# A nanobody against a FeoB-type G domain

The site on this FeoB-type G domain-containing protein posed a mixed chemical problem. Lysines, with charged tips and greasy stems, surrounded a patch of aliphatic residues and prolines, much of it in loops with exposed backbone. A binder had to cover the nonpolar surface without stranding the polar groups beside it.

Target sequence: MSNHRIALAGNPNTGKSTLFNTLTGLKQHTGNWTGKTVLKAEGEYKHGGNIYTIIDLPGTYSLYSNSADEEVARDYIIFEKPEVTVVVIDATAMERNLNLALQVMEMTNDVVICINLIDEAEKKGIIIDDKKLAKSLGVPVVKISARNRVGIGHLLNVIAKVANKKLIPTPIKITYNEKIENMIQELEPQIYKVFGNTYPARWIALRILDGDKNFLTALQKHHNEPLVREVVINGISLSQ

Starting nanobody: EVQLVESGGGLVQAGGSLRLSCVASGIDLEDNFLAWYRQPPGNERDWVATIRRDKTNYADSVKGRFTVSRDNAKNTLYLQMNSLEPEDTATYYCWDYYTDIWGQGTLVTVSS

Predicted structure:
Amino acid sequence: MSNHRIALAGNPNTGKSTLFNTLTGLKQHTGNWTGKTVLKAEGEYKHGGNIYTIIDLPGTYSLYSNSADEEVARDYIIFEKPEVTVVVIDATAMERNLNLALQVMEMTNDVVICINLIDEAEKKGIIIDDKKLAKSLGVPVVKISARNRVGIGHLLNVIAKVANKKLIPTPIKITYNEKIENMIQELEPQIYKVFGNTYPARWIALRILDGDKNFLTALQKHHNEPLVREVVINGISLSQ
Amino acid sequence: EVQLVESGGGLVQAGGSLRLSCVASGIDLEDNFLAWYRQPPGNERDWVATIRRDKTNYADSVKGRFTVSRDNAKNTLYLQMNSLEPEDTATYYCWDYYTDIWGQGTLVTVSS
């Protein structure tokens, strides 16, 4: 029997908490796991003879606007390294909700997209081709209605396959303009020299080039080495 | 119409090798999540190997002996099986995530 850690990410009002409650039944634990003022919920479910610990991250529209909720969600994904991150999307607001999914896909390969509220989408005549979307994004996509308990079994099967590496996502990466891509290519070897495979080098490069002070501070707290500081300074110089 | 057709099974002595093929029609395998499963006689289907682009993973029972690969030009998924054991006796299936379609299977029998 294995124990797997799963994170739920998503915009506010996507039914993410409804899904969490559906999966965890009557048992959940809450607490402040990072020492920050923002709380997250933690619970468990059993599937296929394995135990899954599920973490309901704060709802956010982005990971990079420096709110406490965004820092908790971002820091959990990158430092605690859940085996699967499930991004919950509102079927009726796909375009807005996909922005967060793309940001999560830059941070980790182990992504499952969960399109919730398919019952509301049906009432509005919205048709979602989850298989075509999965092919386009390079990650599994599952349609559900958490409140109606539709598609939950399939979602759990897909999460299990990713967690047990029986399905290997290869999420697409956003391509930036040539200037930014050249700077990423210059930084990636330096980042890899310091961190190896601990963090995605491309994503670290993007944080440096964007001047994400909150993340870079958190990174330096985890890795207080002169070489880390040197890579950050080099990246800031390139961005100017 | 999507179809997956497995072939290459047969009777083989323990320690031998076989290469299974899965020919796809109606889909392009390059960007698909693909896997091999097997069903031993009287048992449930077991996962064997997974491939997506250049990434692979294997069940512990076959790791080091089996290799999954894909030929995009032929739209074909392969399973190279080496050092076969009687416990590898099963009907082998290929599977595609996007269609959730299974082939008809190909029987591999490994004699002692």

Every structure and binding outcome here came from prediction rather than measurement. Residues are numbered sequentially along each chain, not by an antibody scheme. Each round mutated the best design so far, called the reference.

## Round 1: F33->R

Binding was evaluated for F33->R, which was predicted to hurt it badly. In the reference, CDR1 residue F33 lay against the target's V139, L167, I168 and P169. The mutant could not be placed reliably, plausibly because this hydrocarbon patch offered nothing to compensate a buried charge. F33 stayed.

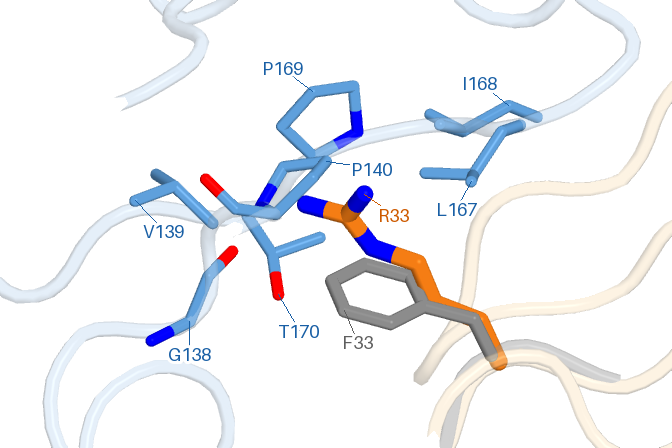
F33->R laid onto the earlier pose near target V139, L167 and I168, with the old side chain gray, the new one orange and target residues blue. In every panel, a dashed line is a polar contact in that particular model; the text goes by what most predictions agree on, which may be fewer bonds.

## Round 2: N57->G

In terms of predicted binding, N57->G was a step backward from the reference. N57, in CDR2, had hydrogen-bonded to the backbone of target K165, whereas glycine only grazed target I168. The binder's T50 and K55 also lost their hold on I168, and new contacts, including a bond from binder N32 to target K135, did not compensate. The asparagine, which probably steadied this edge of the interface, was kept.

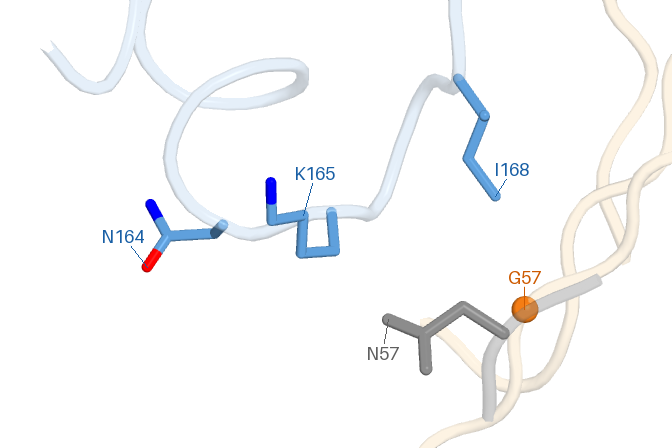
N57->G beside target N164, K165 and I168.

## Round 3: Y98->L

What Y98->L did, basically, was boost predicted binding. The CDR3 tyrosine had rested on the target helix at A134 and K135. Leucine kept the K135 contact and made a backbone hydrogen bond to target K131. Elsewhere, binder Y97 reached target V158, and binder F33 traded target P169 for G138. A smaller aliphatic side chain may have suited the lysine stem and let the loop settle. This design became the reference.

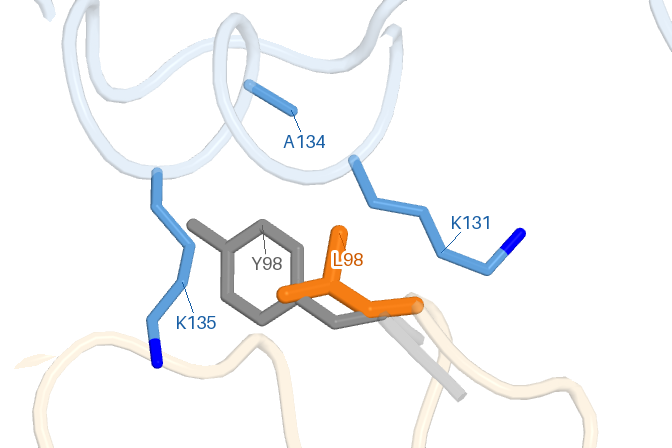
Y98->L beside target K131, A134 and K135.

## Round 4: F33->Y and Y97->V

Per the model, F33->Y with Y97->V probably lowered affinity by a wide margin. F33 had covered the target's G138 to P140, L167 and I168. Y97, in CDR3, had touched target P140, V158 and L167 and hydrogen-bonded to the backbone of V141. No dependable complex emerged. An added hydroxyl at 33 could have been hard to bury, and valine lacked tyrosine's reach, but the two effects could not be separated. Both were dropped.

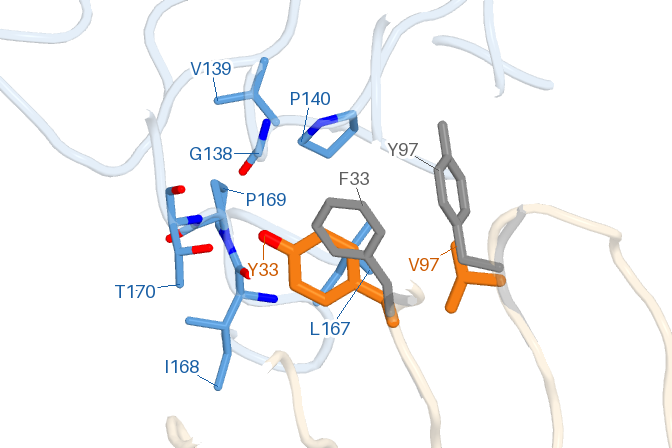
F33->Y and Y97->V laid onto the earlier pose, with target V139, P140, L167 and I168.

## Round 5: D31->R and F33->T

The sequence containing D31->R and F33->T was predicted to bind far more loosely. D31, in CDR1, had touched target K135, so arginine brought like charges together, while threonine offered little to cover the patch under F33. Either could explain why the model found no convincing arrangement, and neither was retained.

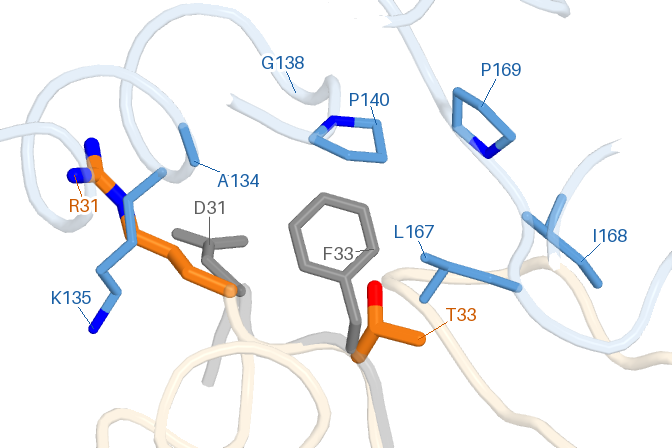
D31->R and F33->T laid onto the earlier pose, near target K135, P140 and L167.

## Round 6: F33->L

F33->L was evaluated alone and hurt predicted binding severely. Leucine preserved the nonpolar character with which F33 had met target V139, P140 and L167, yet its placement was uncertain. Hydrophobicity alone was apparently insufficient, and the shorter, branched shape may have fitted poorly. The reference stood.

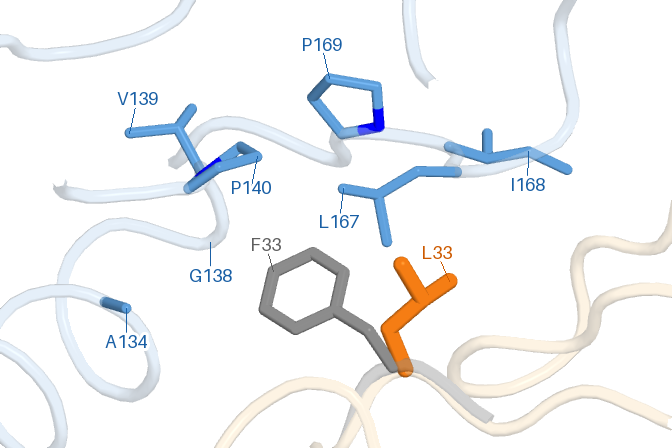
F33->L laid onto the earlier pose, near target V139, P140, L167 and I168.

## Round 7: N57->S and Y97->W

For predicted binding, N57->S with Y97->W was a long step backward, and no trustworthy pose remained. Serine might have fallen short of the target K165 backbone that N57 had reached. Tryptophan added bulk near target P140 and L167 and removed the hydroxyl available to V141. With the blame unresolved, both were discarded.

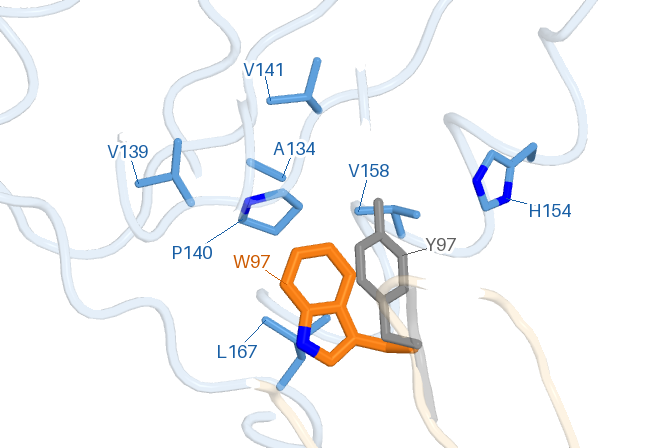
Y97->W beside target P140, V141, V158 and L167.

## Round 8: N32->D

N32->D basically left predicted binding as it was. N32, in CDR1, had hydrogen-bonded to target K135, but aspartate made no stable target contact despite its complementary charge. Instead, the binder's E30 backbone and R52 bonded to K135, and its T50 touched target L167. These gains may have offset the loss. The reference kept N32.

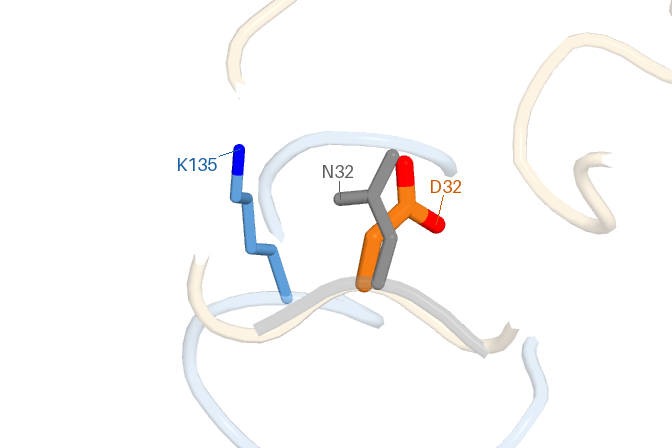
N32->D beside target K135.

## Round 9: F33->M and R52->H

According to the model, F33->M with R52->H probably boosted affinity. Methionine held target V139, P140 and L167 while giving up G138 and I168. In CDR2, R52 had touched and hydrogen-bonded to target T170. Histidine kept those interactions, lay against G138 and P169, and added hydrogen bonds to the backbone of I168 and T170.

The binder's R53 also gained a bond to the target T170 backbone, its E30 backbone bonded to K135, and its T50 touched L167, although Y97 lost V158. Flexible methionine and compact histidine may have fitted the loops together, but neither was tested alone. Both entered the new reference.

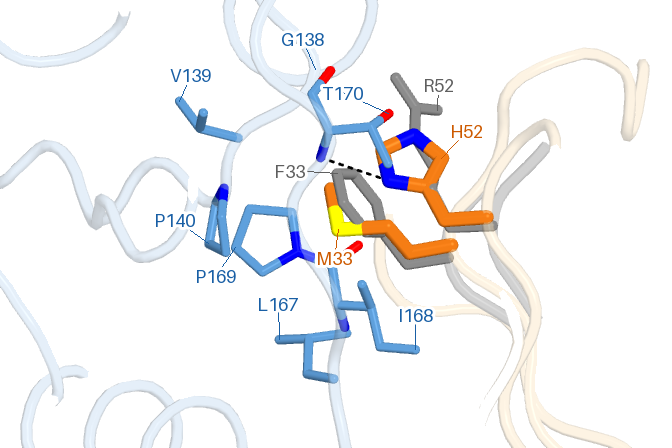
F33->M and R52->H among target G138 to P140 and L167 to T170.

## Round 10: R53->E and Y97->V

The design containing R53->E and Y97->V was expected to bind much more loosely. R53, in CDR2, had hydrogen-bonded to both the backbone and side chain of target T170, and Y97 had bridged target P140, V141 and L167. The mutant lacked a reliable pose, perhaps because anchors in separate loops were altered at once. Neither mutation was kept.

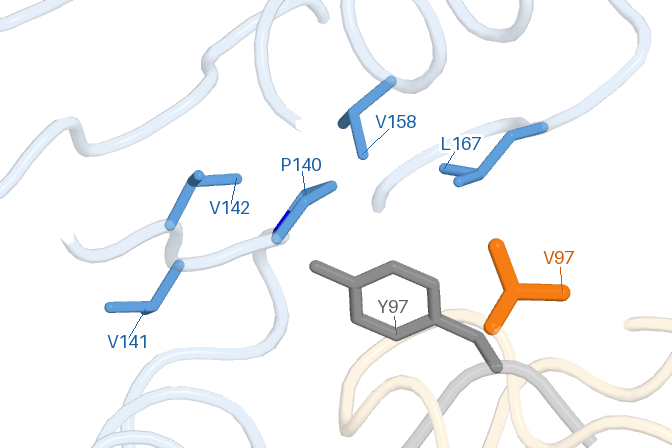
Y97->V beside target P140, V141 and L167.

## Round 11: R53->E

Evaluated by itself, R53->E hurt predicted binding greatly. Glutamate still touched target T170, but the hydrogen bonds were gone, and binder T50 lost target L167. A carboxylate cannot donate hydrogen bonds as arginine does, which probably mattered here. This mutation was enough to account for the previous round, leaving the cost of Y97->V unknown. R53 stayed.

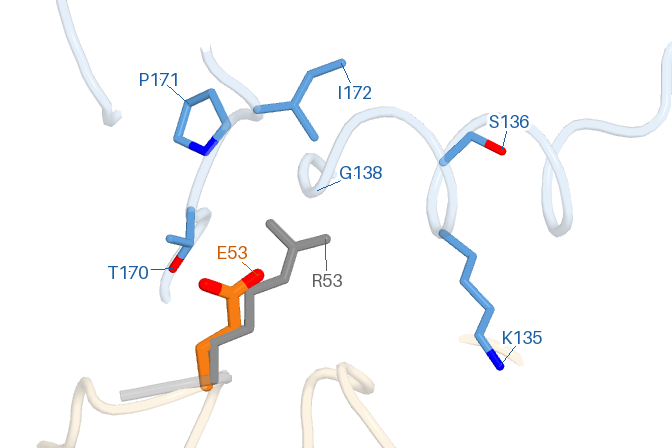
R53->E near target G138, T170 and I172.

## Round 12: H52->M

In modelled binding, H52->M was a major step down from the reference, and the complex became ill-defined. Methionine could offer nonpolar contact to target P169, but not histidine's hydrogen bonds to I168 and T170. Since arginine had also bonded to T170, the position seemed to need a polar partner for that loop. H52 was retained.

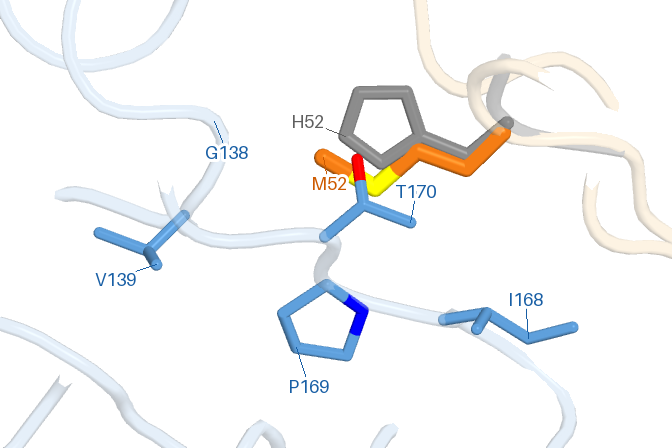
H52->M laid onto the earlier pose, near target I168, P169 and T170.

## Round 13: T50->E

What T50->E did was sharply reduce predicted binding. T50, in CDR2, had hydrogen-bonded to the backbone of target K166 and nestled against K166, L167 and I168. The mutant could not be positioned with confidence. Despite the nearby lysines, a longer, charged side chain probably suited this close approach poorly, and it was dropped.

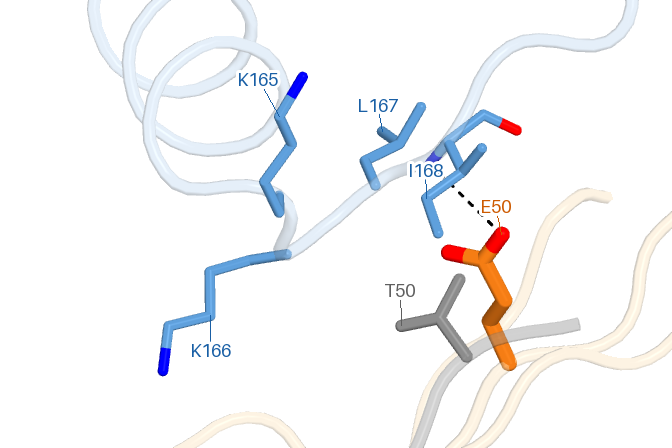
T50->E beside target K165 to I168.

## Round 14: T50->Y and R53->Y

Per the model, T50->Y with R53->Y probably lowered affinity substantially. Tyrosine could have crowded the target's K166 to I168 at position 50, or failed to reproduce the bonds to T170 at position 53. No credible pose distinguished these possibilities, and the reference stood.

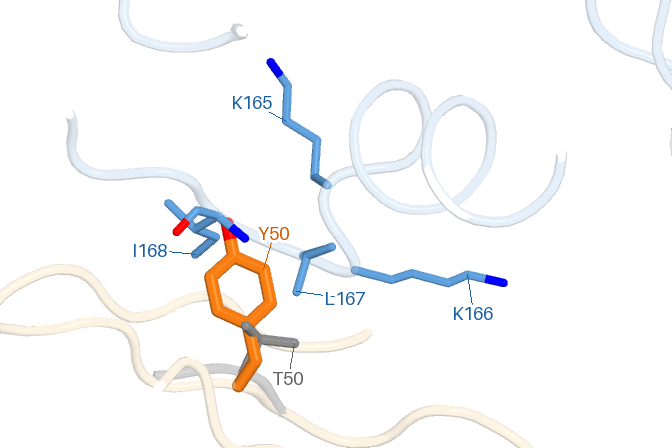
T50->Y laid onto the earlier pose, near target K165 to I168.

## The resulting design

The best design came from round 9 and carried F33->M, R52->H and Y98->L. It was predicted to bind far better than the start, with a confidently modelled interface.

Final nanobody: EVQLVESGGGLVQAGGSLRLSCVASGIDLEDNMLAWYRQPPGNERDWVATIHRDKTNYADSVKGRFTVSRDNAKNTLYLQMNSLEPEDTATYYCWDYLTDIWGQGTLVTVSS

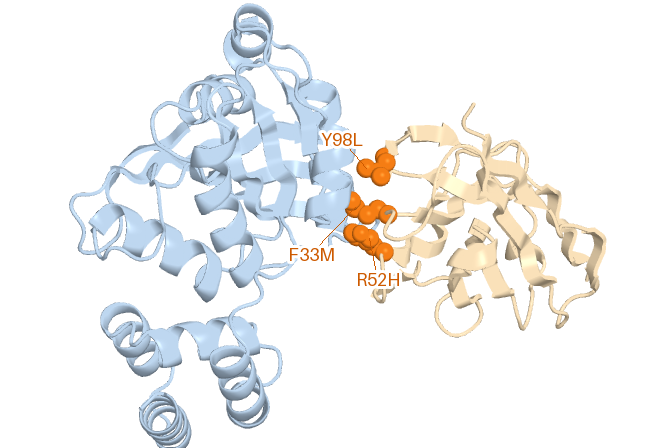
The final complex, with the target pale blue, the binder pale orange and side chains that differ from the start as orange spheres.

## What this target wants

The predictions favored nonpolar cover of the target's V139, P140 and L167, bordered by hydrogen bonds to its backbone. At binder position 33, that meant phenylalanine, or methionine alongside H52. Y97 shared this patch and bonded to target V141, though it was never mutated alone. Leucine was preferred to tyrosine at binder position 98, against the target's K131 and K135.

Along the target loop from K165 to T170, the predictions favored specific polar groups on the binder: a small hydroxyl at 50, histidine at 52, an arginine donor at 53 and an amide at 57. They argued against arginine or leucine at 33, methionine at 52 and glycine at 57. Adding acids to match the target's lysines was not rewarded either: aspartate at 32 made no predicted difference, and glutamate at 50 or 53 was strongly disfavored.